# Designing a minibinder for a flavodoxin-like fold protein

The target is a flavodoxin-like fold domain-containing protein from the Bacteroidota/Chlorobiota group.

Target sequence: MKNLVIIGHPDQNSFCHNGIFGKIKKILNDHPNQEIKTIDLYKDKLHRDKKDLINNYKKLVTWSDRIYFISPVWWFRLTPKMETFFDEVFTPGFAYEFVNITKTYAYPRSFLKKKKIRCYLTHGAPSLPVQKQYI

Starting binder sequence: MSAEELILSLAEKLRKKLPGVEFELILRDFNSDDDEKVTLKVKADGNGNFTIIKISDEEDDDLEDIF

Structure prediction before any mutation:
């Protein structure tokens, strides 16, 4: 089983990194027949103008059977680089196509229907100085 | 905004970016005022339907079930 683990948190000492991303990698590494590739969006410095990086992300999505997303929720959104990942990777022509049903109605047909997608989100997780209370 | 309203709002946003795709969101809400962590799970069926599950007993680490 091919697993793609994607983290979008700028702080390497965050609960997202240590409590979620690190644990998922450990569990997958301890199981036989689990392949792992990882993406750290903030280490990669993802930006909409990085077309080669975005194309590599699309290749990794195509490779995978399971995709794990890891992000805090900030101001009712995912982090800026995680938002950029969804906007730039899951585009028409890669993630889906529109199929015209009528002249005025089109239906999105998914290319990713067989993917197993799970998002692990945190809200109000402590900063580094308080993290020891919750580990 | 409640933790339920938040996860449903995020699920709706993701559905628009992943049309026709099944996905799950798992939100761990660290409510420091109550010292209680609340975990919510939303399943999207790829047809516009959401199922929400509240997991309020968080002494065990839910990450043990990542499959």
């Amino acid at each position: 089983m091919k697993n793609l683990v994607i983290i979008g948190h700028p702080d390497q000492n965050s609960f997202c990194h240590n409590g979620i991303f690190g644990k998922i990698k450990k569990i997958l590494n301890d199981h036989p027949n689990q392949e792992i590739k990882t993406i750290d969006l903030y280490k990669d410095k993802l930006h909409r103008d990085k077309k080669d990086l975005i194309n590599n992300y699309k290749k990794l999505v195509t490779w995978s059977d399971r995709i794990y997303f890891i992000s805090p929720v900030w101001w009712f959104r995912l982090t800026p680089k995680m938002e950029t990942f969804f906007d730039e990777v899951f585009t028409p022509g890669f993630a889906y196509e529109f199929v015209n049903i009528t002249k005025t109605y089109a239906y999105p047909r998914s290319f990713l229907k067989k993917k197993k997608i799970r998002c692990y989100l945190t809200h109000g997780a402590p900063s580094l100085p308080v993290q020891k209370q919750y580990i | 905004m409640s933790a339920e309203e938040l996860i449903l709002s995020l699920a709706e946003k993701l559905r628009k970016k992943l049309p026709g795709v099944e996905f799950e969101l798992i939100l761990r809400d660290f409510n420091s005022d109550d010292d209680e962590k609340v975990t919510l799970k939303v399943k999207a069926d790829g047809n516009g339907n959401f199922t929400i599950i509240k997991i309020s007993d968080e002494e065990d680490d839910d990450l043990e079930d990542i499959f």

Every structure and binding effect described here is inferred by computation, not observed in an experiment.

## 1. L14I, E22K and L25V

This variant gives a predicted gain in binding over the starting design. In the binder's first helix, I14 keeps leucine's contact with target F86 and also reaches C119. On the first strand, V25 covers target C119 and L121 as leucine did, while loop position 22 stays peripheral. Branched hydrophobic side chains may fit this nonpolar patch well, though no single substitution can take the credit. All three are carried forward as the current lead.

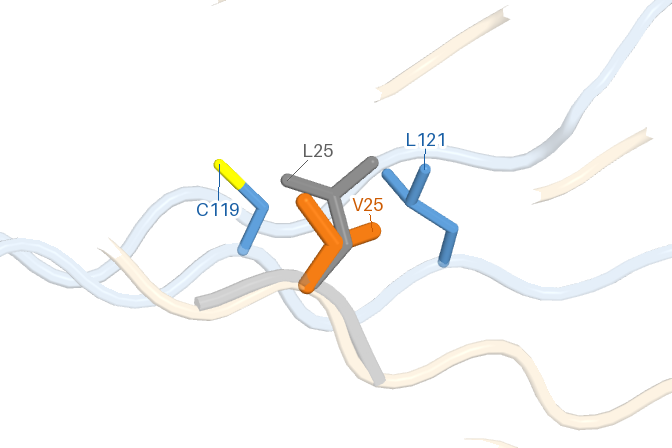
L25V beside target C119 and L121, with the old side chain gray, the new one orange and target residues blue. Dashes in these pictures mark polar contacts in a single prediction; the text goes by what most predictions agree on, which may be fewer bonds.

## 2. F30E and D61E

Predicted binding is essentially unchanged. Just past the binder's first strand, E30 loses the ring's contacts with target G124 and P126 but keeps A125 and the backbone hydrogen bond to H123. In the second helix, E61 gives up a backbone bond to target K23, which forms a salt bridge with binder D60. The ring at 30 appears dispensable, and the current lead stays.

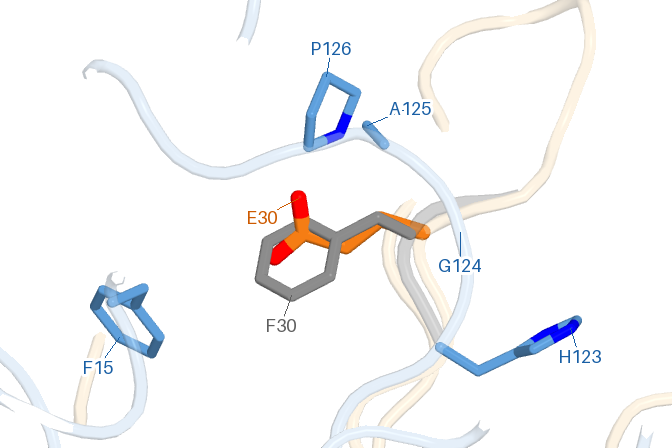
F30E with target F15, H123, G124, A125 and P126.

## 3. L18V, K41Y and D65T

Together these substitutions are computed to be unfavorable. V18, in the loop after the first helix, still touches target F90 and I117, and T65 keeps a backbone bond to target R118. Y41 removes a positive charge near that arginine but makes no lasting contact. Binder D61 and F67 lose backbone bonds to the target. Valine may fill its hydrophobic site less fully, but the contacts offer no clear explanation.

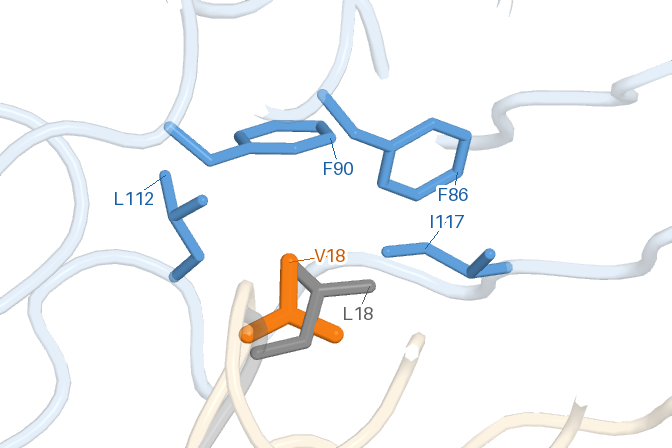
L18V among target F86, F90, L112 and I117.

## 4. E24Y, V25M and F67N

The result is a predicted loss. Y24 preserves the strand's backbone pairing with target I117 and C119 but cannot form glutamate's salt bridge to R118. M25 touches the same residues as valine. At the binder's C terminus, N67 trades contacts with target L28, H31, R66 and R118 for a backbone bond to Q34. With changes at several sites, the cause remains open.

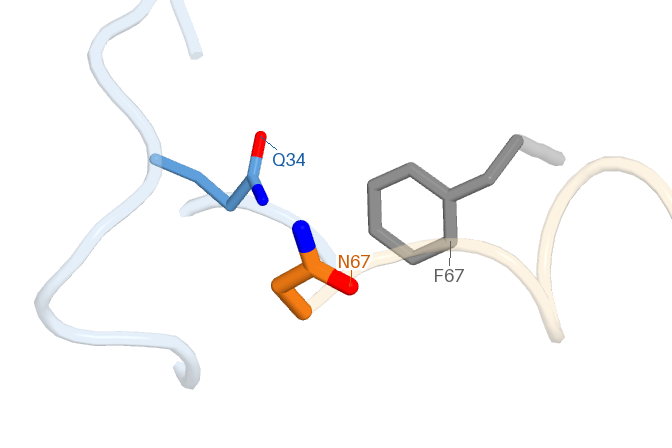
F67N near target Q34, with the old binder laid onto the new pose.

## 5. I14F and E24Y

This pair is also computed to be unfavorable. F14 adds target L78 and L121 to its neighbors, while Y24 again forfeits the salt bridge to target R118. Both variants containing Y24 also lose the contact between binder I26 and R118, suggesting that tyrosine disturbs this stretch. The larger F14 could contribute too, since touching more residues need not mean fitting better.

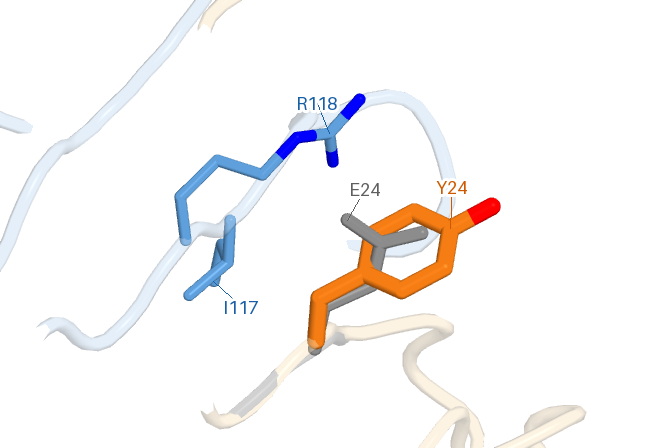
E24Y beside target I117 and R118.

## 6. L10F and V21T

Neither a gain nor a loss is predicted. In the first helix, F10 keeps target V73, R77 and L121 and adds F76 and L78, although binder L6 loses V73. Loop residue T21 exchanges a hydrophobic contact with target L112 for a hydrogen bond to S110. Both sites seem accommodating, unless the effects cancel. Neither substitution is kept.

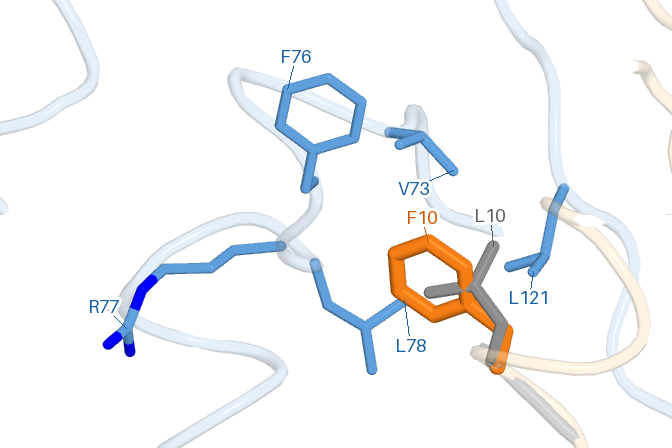
L10F among target V73, F76, R77, L78 and L121.

## 7. L27V, F30W and I66L

The variant comes out level with the current lead in predicted binding. On the strand, V27 holds target L121 but no longer reaches T122, which the larger W30 picks up along with F15. In the second helix, L66 retains target I24, I27 and L28 and lies against Y68 and Y120. Each site stays hydrophobic, which probably explains the tolerance. The current lead is retained.

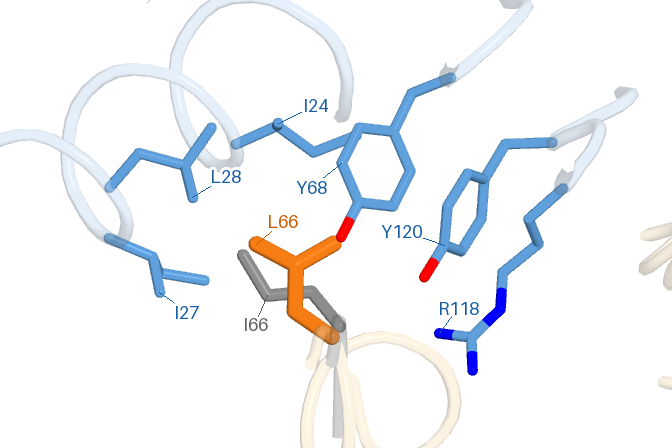
I66L with target I24, I27, L28, Y68, R118 and Y120.

## 8. D62L and D65Q

These second-helix substitutions have a neutral predicted effect. D62 only grazes target K23, whereas L62 rests against K23, I24 and Y120. Q65 keeps the backbone bond to target R118 and adds one to Y120. Leucine looks suited to this largely nonpolar surface, but binder D61 and L63 lose their contacts with target K23, perhaps offsetting it. The pair is not adopted.

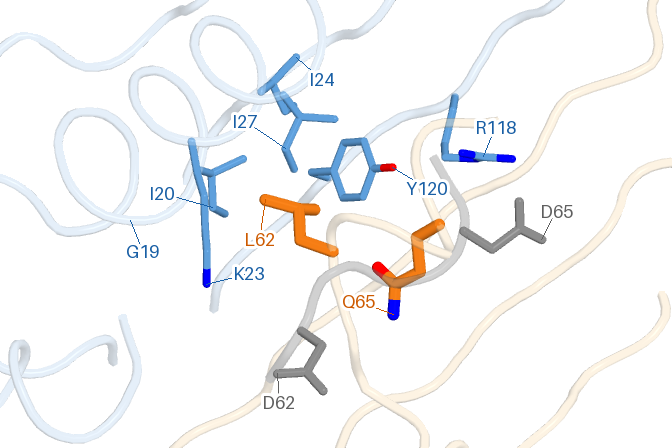
D62L and D65Q near target K23, I24, R118 and Y120, with the old binder laid onto the new pose.

## 9. F23M, D65H and I66T

Here the computation gives a predicted loss. M23 on the strand still meets target I117, and H65 keeps the backbone bond to target R118. The conspicuous change is T66, which touches target Y68 but leaves I24, I27 and L28. A small polar side chain is probably a poor match for that hydrophobic helix face, although the other substitutions may share the cost.

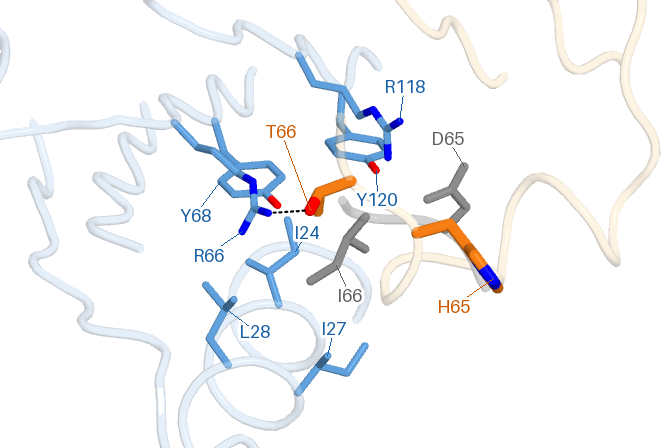
I66T and D65H with target I24, I27, L28, Y68 and R118.

## 10. D62L and F67A

The combination is computed to be favorable. L62 replaces a barely engaged aspartate and now nestles against target I24, I27 and Y68. A67 gives up all of phenylalanine's steady contacts, and binder E59 gains a salt bridge to target K23.

D62L was neutral alongside D65Q in variant 8, so context seems to matter. Removing the terminal ring may let the helix settle differently and bury the leucine. Both substitutions join the current lead.

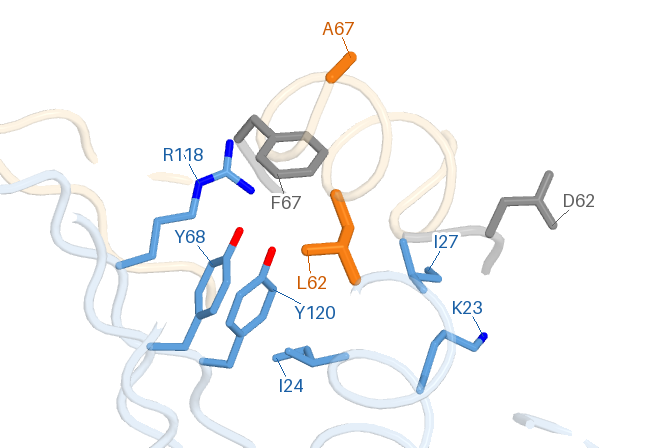
F67A and D62L near target K23, I24, I27 and Y68, with the old binder laid onto the new pose.

## 11. L27N and K41Y

A large predicted loss follows. L27 lies against target L121 and T122, whereas N27 offers only a hydrogen bond to the L121 backbone. Y41, on the second strand, again makes no lasting contact. Since valine was tolerated at 27, the likely problem is placing a polar amide where nonpolar surface is needed. However, K41Y also appears in unfavorable variant 3 and cannot be cleared.

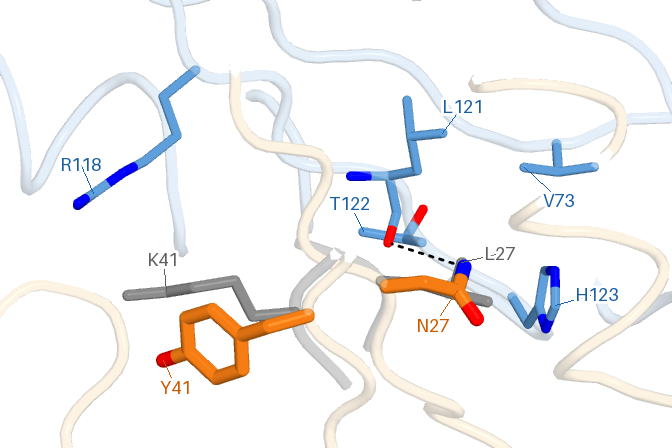
L27N and K41Y with target V73, R118, L121, T122 and H123.

## 12. I14W, E24D and I66V

This variant is computed to be unfavorable. W14 reaches target F69, L78 and F86 as well as C119, but binder L10, K13 and K17 each lose a contact. D24 keeps the salt bridge to target R118, and V66 still meets target I27, L28 and H31. As with phenylalanine, a large ring at 14 may unsettle the first helix, though the two shortened side chains could also fit less snugly.

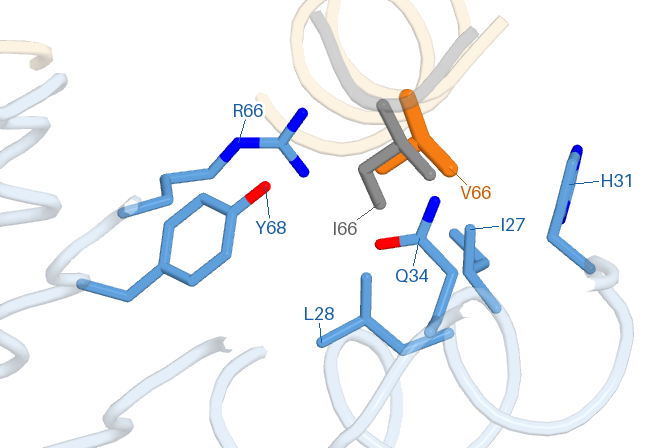
I66V with target I27, L28, H31, Q34, R66 and Y68.

## 13. I14L, I26L and D29E

These conservative substitutions leave predicted binding about where it is. L14 touches target F86 and C119. On the strand, L26 preserves the contacts with target R118 and Y120 and the backbone pairing, and E29 still bonds to target H123. Restoring leucine at 14 costs nothing evident, so isoleucine may not have been essential in variant 1. The current lead stands.

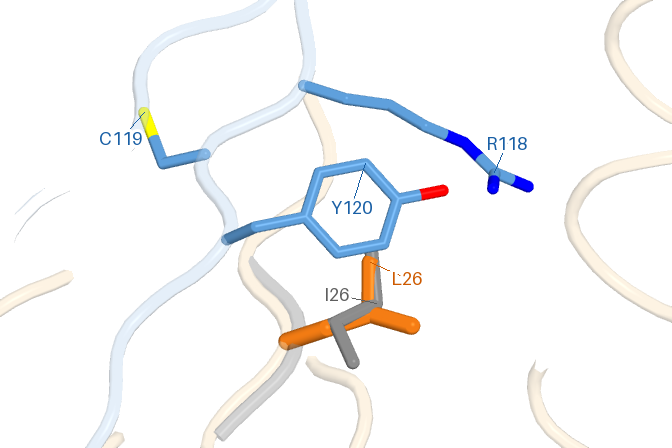
I26L beside target R118, C119 and Y120.

## 14. L18Y, K22A and V25A

The predicted loss is large. Y18 keeps target F90 but swaps I117 for F86, and position 22 remains marginal. A25 loses target L121 and scarcely reaches C119, which also loses its contact with binder I14. Alanine plausibly leaves a gap in the hydrophobic center of the interface, and the bulkier, more polar tyrosine may compound the problem.

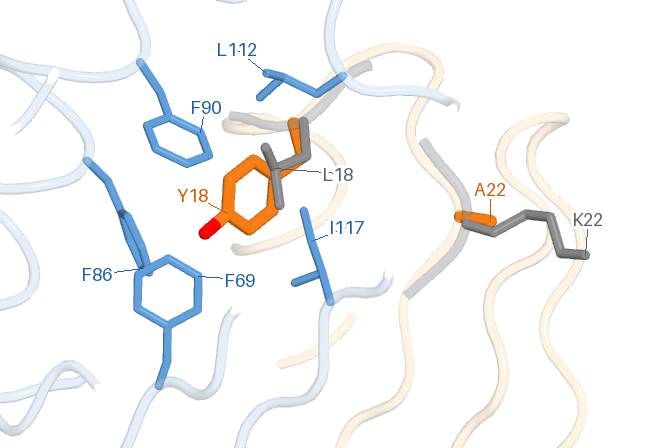
L18Y and K22A with target F69, F86, F90, L112 and I117.

## 15. V21A, V25E and D61E

This set is computed to be strongly unfavorable. E25 abandons the hydrophobic contacts with target C119 and L121 and forms a salt bridge to R118, while E61 loses its own bridge to that arginine. A21 moves from target L112 to I117. The whole pose shifts, with binder M1 and L6 losing contacts. Burying a charge is costly, so the binder probably rearranges to keep E25 out of the nonpolar patch.

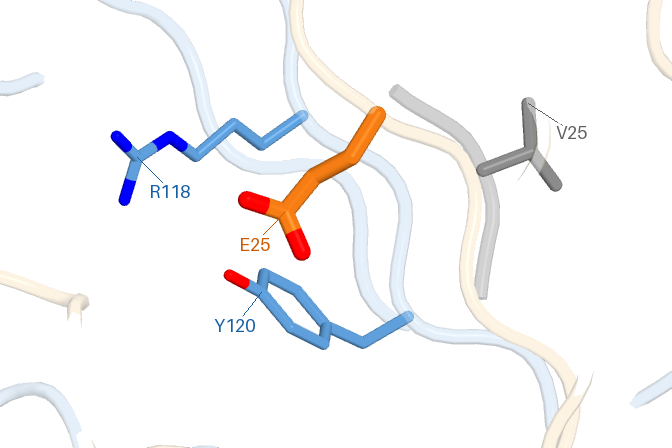
V25E near target R118 and Y120, with the old binder laid onto the new pose.

## 16. D29A and N31D

No appreciable change is predicted. A29, at the strand's end, loses aspartate's hydrogen bond to target H123, and D31 drops an already slight contact with H123 and G124. Binder F30 also loses target F15, T122 and Y134. In keeping with variant 2, side chains at this edge seem to contribute little. The current lead is unchanged.

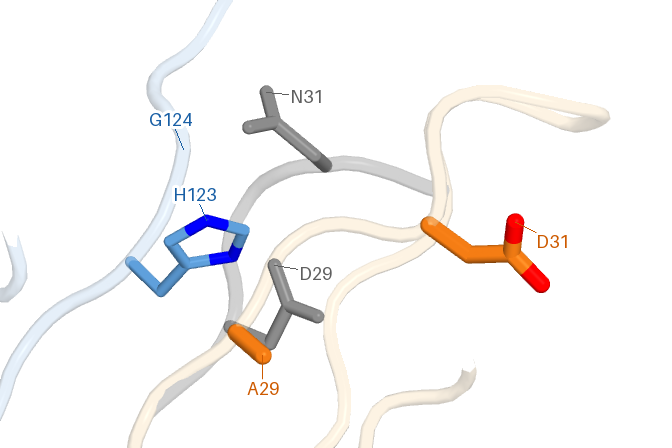
D29A and N31D beside target H123 and G124.

## 17. L8F, L10M and I66V

These substitutions bring a predicted loss. Position 8 makes no steady target contact before or after, and M10 reaches the same target residues as the tolerated F10. V66 slips off target I27 and L28, touching H31 and Q34. Both variants containing V66 are computed to be unfavorable, which hints that valine is too short here, although it is never tested alone.

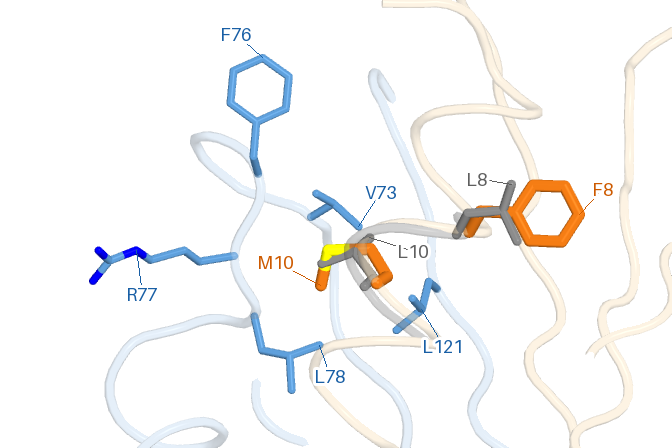
L10M and L8F with target V73, F76, R77, L78 and L121.

## 18. E24H and D65W

The predicted effect is neutral. H24 keeps the strand pairing and replaces the salt bridge to target R118 with a hydrogen bond. In the current lead, D65 forms salt bridges with target R66, K116 and R118; W65 instead lies against them and against Y68 and I117. Contact with the long nonpolar stems of these basic side chains may compensate for the lost charge pairing. Neither substitution is carried forward.

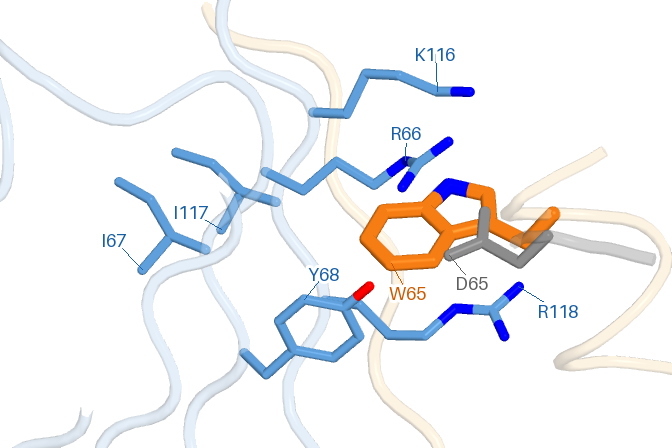
D65W among target R66, I67, Y68, K116, I117 and R118.

## What the predictions favor

The best design overall is variant 10, which carries L14I, E22K, L25V, D62L and F67A. It has a confidently modeled interface and a predicted gain in binding over the start.

Final binder sequence: MSAEELILSLAEKIRKKLPGVKFEVILRDFNSDDDEKVTLKVKADGNGNFTIIKISDEEDDLLEDIA

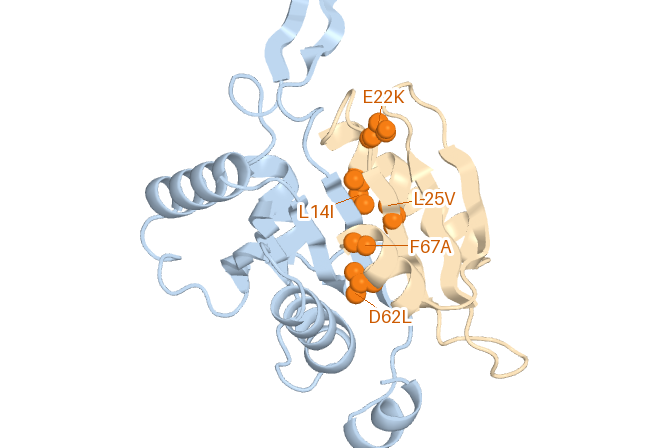
The final complex, with the target pale blue, the binder pale orange and side chains that differ from the start as orange spheres.

The predictions favor a binder strand, positions 24 to 28, that pairs through its backbone with target I117 to H123. Positions 25 and 27 cover target C119, L121 and T122 and appear to need aliphatic side chains: valine or leucine serves at either. Avoid alanine or glutamate at 25 and asparagine at 27, each of which accompanies a large predicted loss.

Around that strand, leucine or isoleucine suits position 14 and leucine suits 18, against target F86, F90, I117 and C119. Aromatic rings at either position, and valine at 18, appear only in unfavorable variants. At 24, facing target R118, glutamate is retained and histidine is tolerated, while tyrosine is best avoided.

In the second helix, the predictions favor leucine at 62 together with alanine at 67, and isoleucine or leucine at 66, covering target I24, I27 and L28. Valine and threonine at 66 look less suitable. Positions 29 to 31 and 65 seem more permissive. Because substitutions always arrive in groups, these preferences are inferences, and they point most consistently to well-fitting hydrophobic side chains beside an intact strand pairing.